# Designing an antibody against a Bacillales NUDIX protein

The target is a NUDIX domain-containing protein from Bacillales: MRDRAGVILVENNHVALIKRIRNDSVYYVFPGGGIDEGEDPKTAAKREAFEELGVTVNISECVSKVEFNGTQYFFLAEIFDGTFGTGQGEEYTGVNSDRGTYLPTWIDIENLSNLDVKPREVAIKVQSIFNNSTDYFFRE

The starting antibody Fv, with heavy (HC) and light (LC) chains each numbered sequentially: VH: EVQLVQSGAEVKKPGESLKISCKGSGYNFSIYFISWVRQMPGKGLEWMGFIYPSSSYTNYAPSFQGQVTISADKSISTAYLQWSSLKASDTAMYYCARTVLGWDGFRLDSWGQGTLVTVSS VL: DIQMTQSPSSLSASVGDRVTITCRASQSIYDELAWYQQKPGKAPKLLIYAASTLQSGVPSRFSGSGSGTDFTLTISSLQPEDFATYYCQQEYSSRLTFGQGTKVEIK

A model of the two together, with the target as the first chain:
């Protein structure tokens, strides 16, 4: 059982996800991966963002914690440096081409409920935090 | 040390515009929310809204939606509260506060010194 | 939006007294509640978050308890510097709300 760390990156009403296409399945995951022995969760989140997205991130606070085959920590973060989508992980080198596609992508936060995003509770949390519902906008 | 330093007191007339500021230092300004809180003379605290500077996401309390504009310039670590047309009822103390989001919710862990706004004919 | 109701609105107490202030939310907010102290002419100061977690630098005579809708701030032995107004705030919604405040005065 291995703990994991992921990042929640929000820009222009979009959140950064990894689109997975494998066989006939399409689903989305938050950028992240396993926490190495002796590594704290924030350090793992930063390392995995670089590996998967090609970016260096500033890590804020853990905004969600999910129990699934260990503990998964999800941190609010921002891109500090690098170019999104230039990750150098094994999945981008084509070593395991039969495992499907791993594609970093920006997803409109309002569209998260229409997509298979994992973990679902983290997607709901992101929507609840960054929801643009302004019920009073038209009352002027 | 986390510090929030607000712009100085203002004396205005009804109908005038105003923009007050809140400069953060001692932390990474862009990845923490900033709230604005109103306190009318002799009254309690009222959360007005917040901004997440990294994305410019804003949210407002219903009674302040459309009444004020919250903005930020992360290049100078500064948040703003702005009125296009002040009313006498806007006379109050206005605080900015760093707002931390954890899995246990939003909390205002560091506060500016306040900006007194007086609006009178 | 979530309404926060504090009780009492004011109280008088002596140094050394145990003081209890309550806060009620209009819906369950789990343990997502913060407490603030404000002295006249000063900005508020965070005391407690997540219902019971003491903010760094806050004296241990302050404690918080509760979950769901009913919450309590306790000062175990009131000190001269504790005469102030206290506010609760729900941390649960991205539209934050405060209670109306409780003024603690010297008897």

All structures and outcomes here were computed, and none has been tested in the lab.

Step 1 combined HC S30Y and HC G102S. HC S30 hydrogen-bonded to the target's E78, while HC G102 grazed its C62, V63 and K125. Predicted affinity decreased sharply. The tyrosine lay against E78 without the hydrogen bond, HC S54 also lost its bond to E78, and HC S102 made only glancing contacts. The disruption around E78 was the likelier cause.

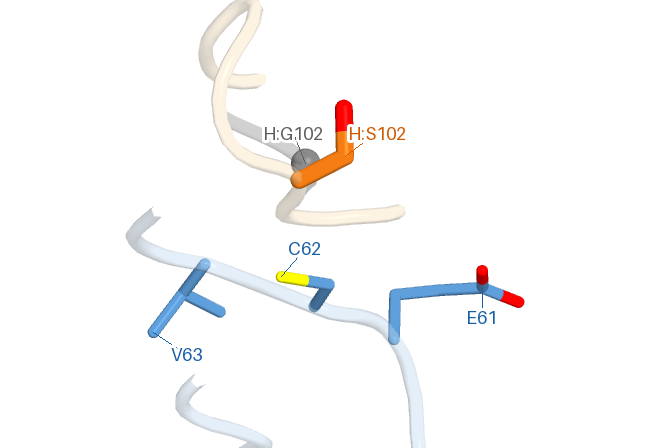
HC G102S near target E61, C62 and V63, with the old side chain in gray, the new one in orange and target residues in blue. Here and below, any dashes link polar atoms that lie close in one sampled model; the text follows the consensus of the predictions, so the two can differ.

Step 2 paired HC G102S, at that lightly touching glycine, with LC E91Q, at a position with no stable target contact. The variant ranked better and became the best design so far. HC S102 brushed the same residues as the glycine, and LC Q91 made no lasting contact, so the interface offered no explanation. The result did point to HC S30Y as the trouble in step 1.

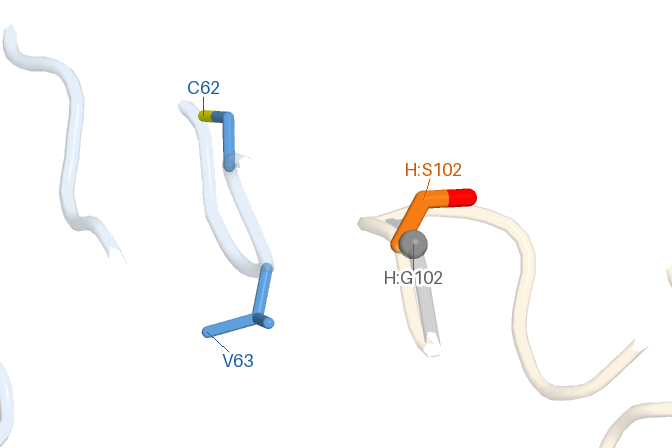
HC G102S beside target C62 and V63.

Step 3 tried HC S30A and HC S55D. The first serine bonded to target E78, and the second just reached V10. The modelled interaction got much weaker, and no reliable binding position emerged. Alanine lacks the hydroxyl, and aspartate would put negative charge near target E11 and E78; either could have been responsible.

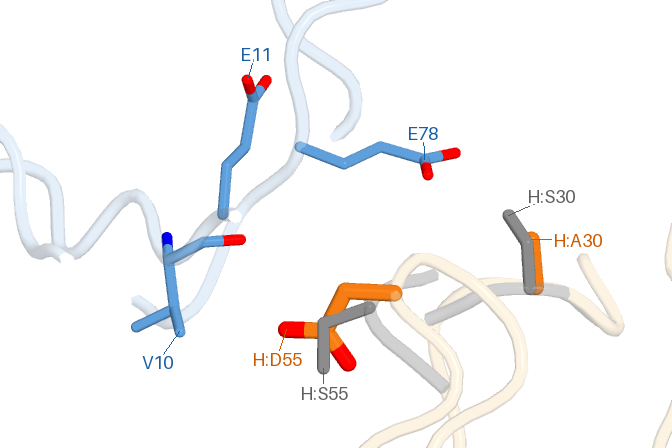
HC S30A and HC S55D, overlaid on the earlier pose, with target V10, E11 and E78.

Step 4 was HC W103E. The tryptophan used its backbone to hydrogen-bond with the target's C62 backbone and with K125. Predicted affinity increased, and the mutation was kept. Glutamate preserved both bonds, lay along target K65 and formed a salt bridge with it. A less bulky side chain with a polar tip probably suited this lysine better.

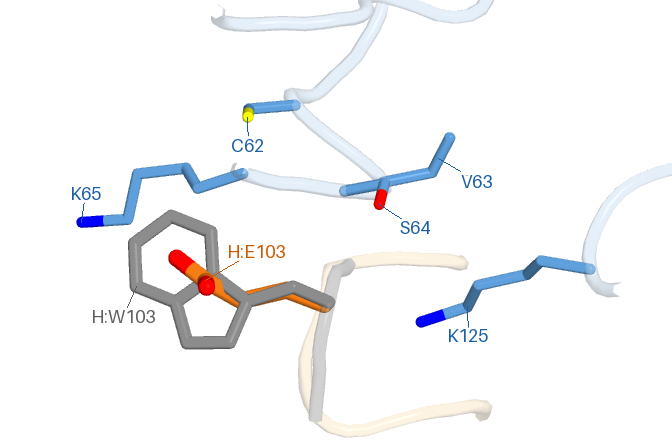
HC W103E with target C62, V63, S64, K65 and K125.

Step 5 introduced HC S55H, where the serine rested against target V10. It ranked worse than the best design so far. Histidine bonded to the V10 backbone and touched V10 and E11, but nearby HC Y57 lost its hold on target N131. The larger ring may have gained its contacts at its neighbour's expense.

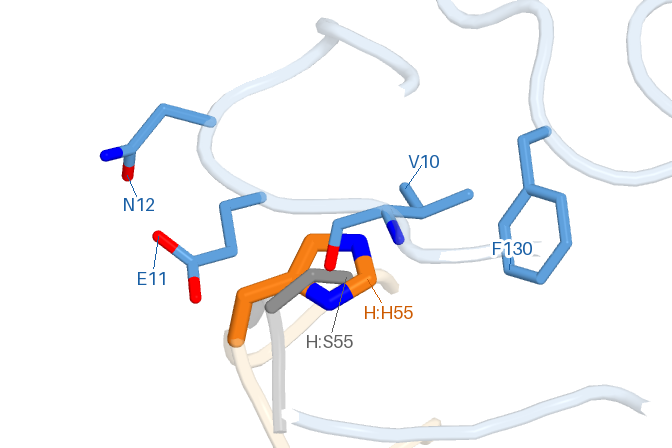
HC S55H among target V10, E11, N12 and F130.

Step 6 made HC L101K, replacing a leucine nestled against target V63 and I129. The result was far inferior by the score. Lysine still touched I129 but brought its positive charge close to target K125. The antibody shifted, losing the HC S30 bond to E78 and the packing of HC Y52 and HC S54. Charge repulsion and the loss of a hydrophobic fit probably both contributed.

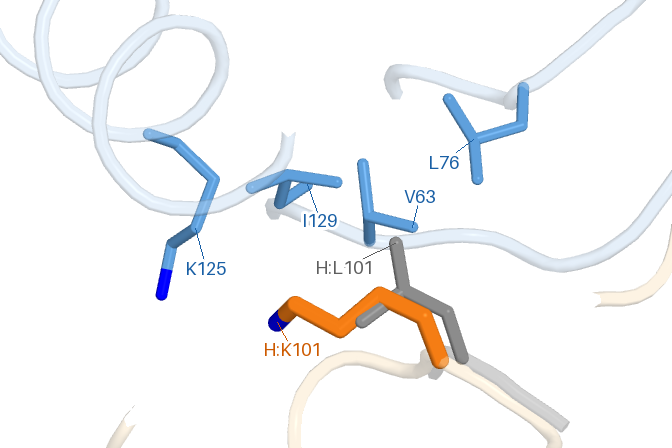
HC L101K with target V63, L76, K125 and I129.

Step 7 tested HC E103Y. The glutamate had a salt bridge to target K65 and backbone bonds to C62 and K125. Predicted affinity was essentially unchanged, and glutamate stayed. Tyrosine kept the C62 bond and the packing against K65, without the salt bridge or the K125 bond. The charge pair therefore seemed dispensable when another side chain could lie along the lysine.

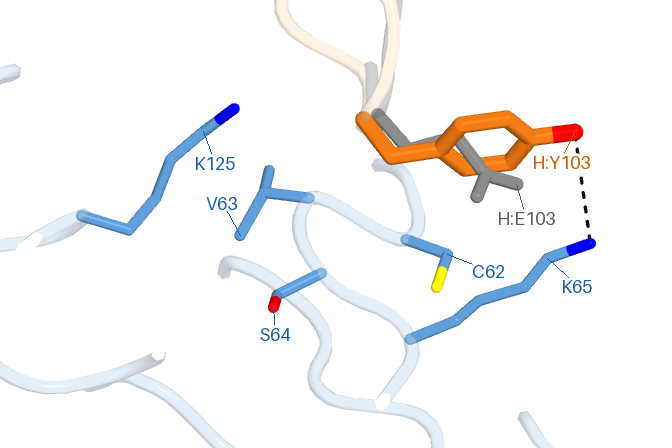
HC E103Y with target C62, V63, S64, K65 and K125.

Step 8 brought together HC S30E, HC Y52I and HC S54L. Both serines hydrogen-bonded to target E78, and the tyrosine covered L76 and F130. The design ranked far worse and could not be placed on the target with confidence. It had removed both hydroxyls serving E78, put an acid beside that acid and given up an aromatic ring, so no single mutation could be blamed.

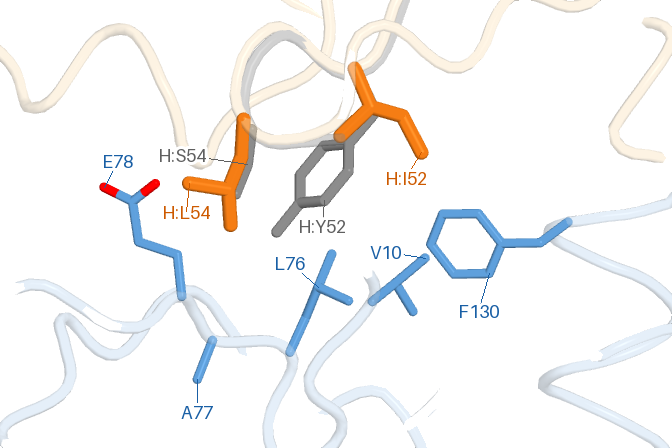
HC Y52I and HC S54L, superimposed on the earlier pose, with target V10, L76, A77, E78 and F130.

Step 9 changed only the tyrosine lying against target L76 and F130, with HC Y52E. Predicted affinity decreased steeply, and the binding position was again uncertain. A charged carboxylate is costly to bury against leucine and phenylalanine, and this patch probably needed the ring's broad nonpolar face.

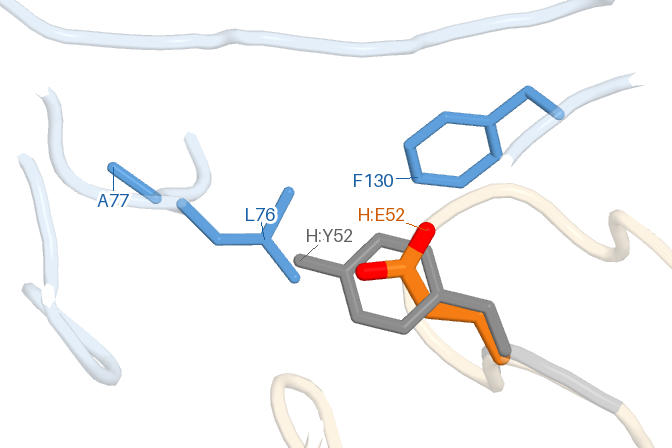
HC Y52E, placed on the earlier pose, with target L76, A77 and F130.

Step 10 combined HC N28R and HC I31N. HC N28 skimmed target N58 and E78, while HC I31 packed against N58, S60 and E78 and bonded to S60 through its backbone. The modelled interaction became much weaker. Arginine hydrogen-bonded to N58, and HC N31 kept the S60 bond and added one to the I59 backbone. However, the isoleucine's packing on N58 and E78 disappeared, as did the bonds from HC S54 to E78 and HC Y57 to N131. The new polar contacts apparently could not compensate.

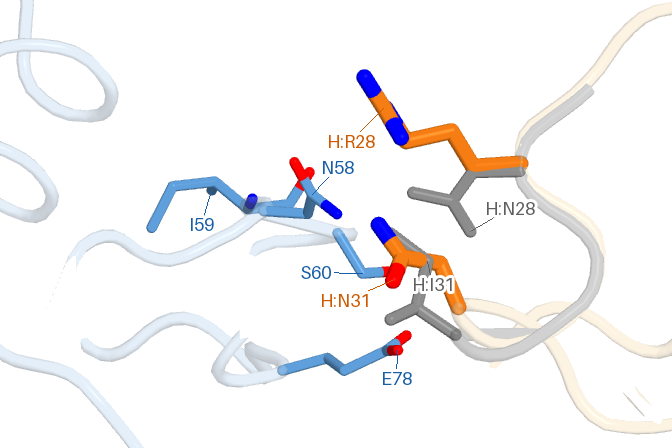
HC I31N and HC N28R with target N58, I59, S60 and E78.

Step 11 tried HC Y52K and HC S55F, at residues that touched target L76 and F130, and V10, respectively. The pair was inferior by the score. The antibody moved, with lysine forming a salt bridge to E61 and phenylalanine settling on L76, A77 and E78. LC E32 gained a salt bridge to K125, and HC F106 and LC Y92 found new packing, but HC S30 lost E78 and HC I31 lost N58 and its S60 bond. The new arrangement seemed a poor exchange for those anchors.

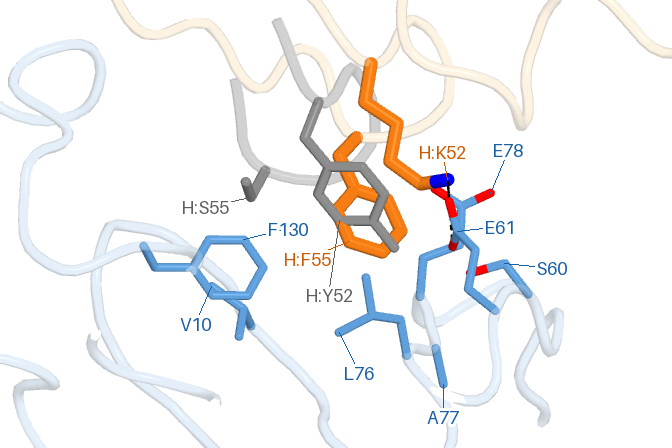
HC S55F and HC Y52K with target V10, S60, E61, L76, A77, E78 and F130.

Step 12 was HC Y57D. This tyrosine lay across target I129, F130 and N131 and hydrogen-bonded to the backbones of I129 and N131. Predicted affinity decreased. Aspartate retained only the F130 contact, probably because it was too short to cover this stretch and had no hydroxyl to donate a hydrogen bond.

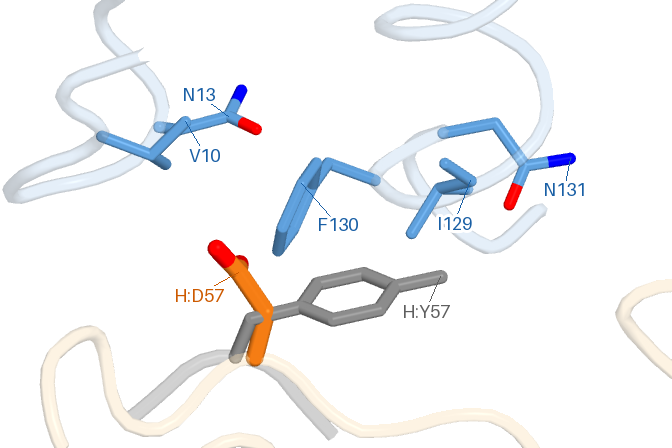
HC Y57D with target V10, N13, I129, F130 and N131.

Step 13 made HC S54H, at a serine that touched and hydrogen-bonded to target E78. It ranked far below the best design so far. Histidine kept both interactions, so the contacts did not explain the drop. The site may simply have favored a small side chain.

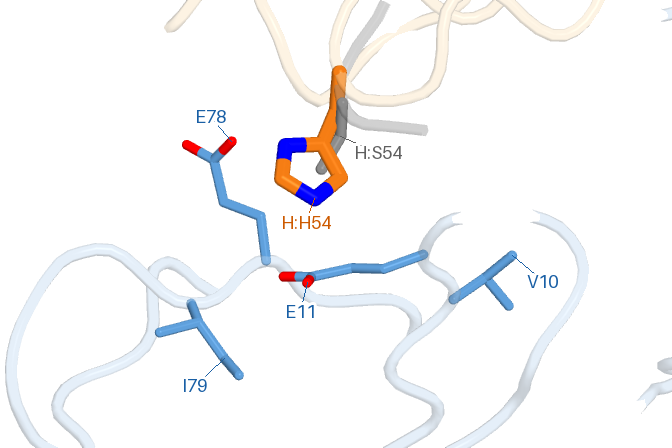
HC S54H near target V10, E11, E78 and I79.

Step 14 joined HC N28T, HC L101I and LC Y30K. HC N28 lightly touched target N58 and E78, HC L101 sat against V63 and I129, and LC Y30 had no consistent contact. The modelled interaction got stronger, and all three mutations were carried forward. Threonine packed against N58, isoleucine kept the leucine's partners, and lysine made no stable contact. HC F33 and HC F106 closed onto I129 and the HC S102 backbone bonded to K125, although HC Y57 lost its bond to I129. Snugger packing around I129 may have helped, but the mutations' shares could not be separated.

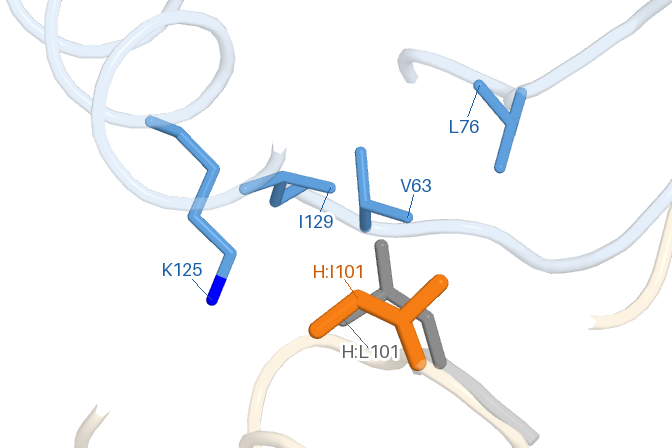
HC L101I with target V63, L76, K125 and I129.

Step 15 tested HC S30Y alone, replacing the serine bonded to target E78. Predicted affinity decreased greatly. Tyrosine leaned on E78 but hydrogen-bonded to N58 instead. HC Y32 lost its packing against E61, while LC K30 picked up a contact with E140. Like the other variants that changed this serine, this one suggested that a short hydroxyl directed at E78 was hard to replace.

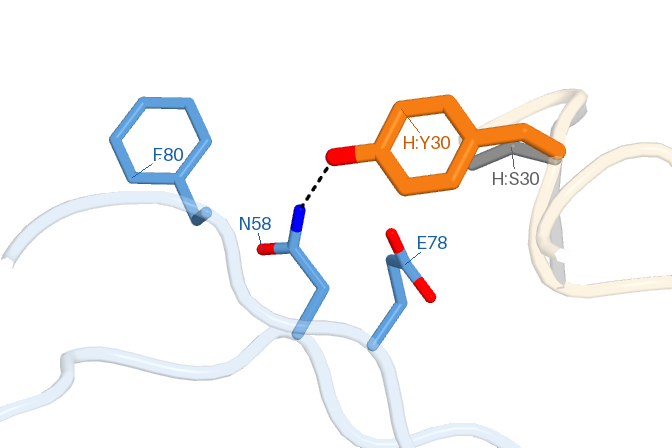
HC S30Y with target N58, E78 and F80.

The best design overall came from step 14 and ranked far better than the start, with a confidently predicted interface. It carried HC N28T, HC L101I, HC G102S, HC W103E, LC Y30K and LC E91Q.

Its sequence: VH: EVQLVQSGAEVKKPGESLKISCKGSGYTFSIYFISWVRQMPGKGLEWMGFIYPSSSYTNYAPSFQGQVTISADKSISTAYLQWSSLKASDTAMYYCARTVISEDGFRLDSWGQGTLVTVSS VL: DIQMTQSPSSLSASVGDRVTITCRASQSIKDELAWYQQKPGKAPKLLIYAASTLQSGVPSRFSGSGSGTDFTLTISSLQPEDFATYYCQQQYSSRLTFGQGTKVEIK

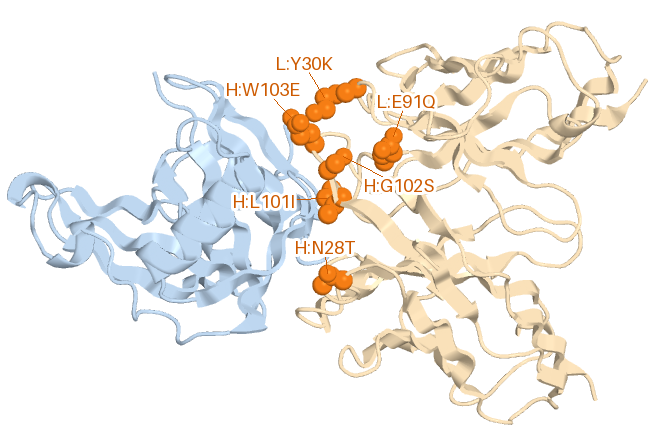
The final complex, with the target in pale blue, the antibody in pale orange and the mutated side chains as orange spheres.

The predictions favor a binder that meets target E78 with small hydroxyl side chains, HC S30 and HC S54. Beside them, HC T28 and HC I31 supply compact packing around N58 and S60, while HC Y32 and HC V100 engage E61. The target's nonpolar patch of V63, L76, I129 and F130 appears to want aromatic or aliphatic partners: HC F33, HC Y52, HC Y57, HC I101 and HC F106. HC position 103 bonds to C62 through its backbone and can face K65 with either glutamate or tyrosine. The light chain adds contacts from LC Y92 to R139 and LC S94 to N131.

The predictions argue against bulky residues at HC positions 30, 54 and 55, and against charges at HC positions 52, 57 and 101. New hydrogen bonds and salt bridges did not pay off in the models when they came at the cost of existing anchors.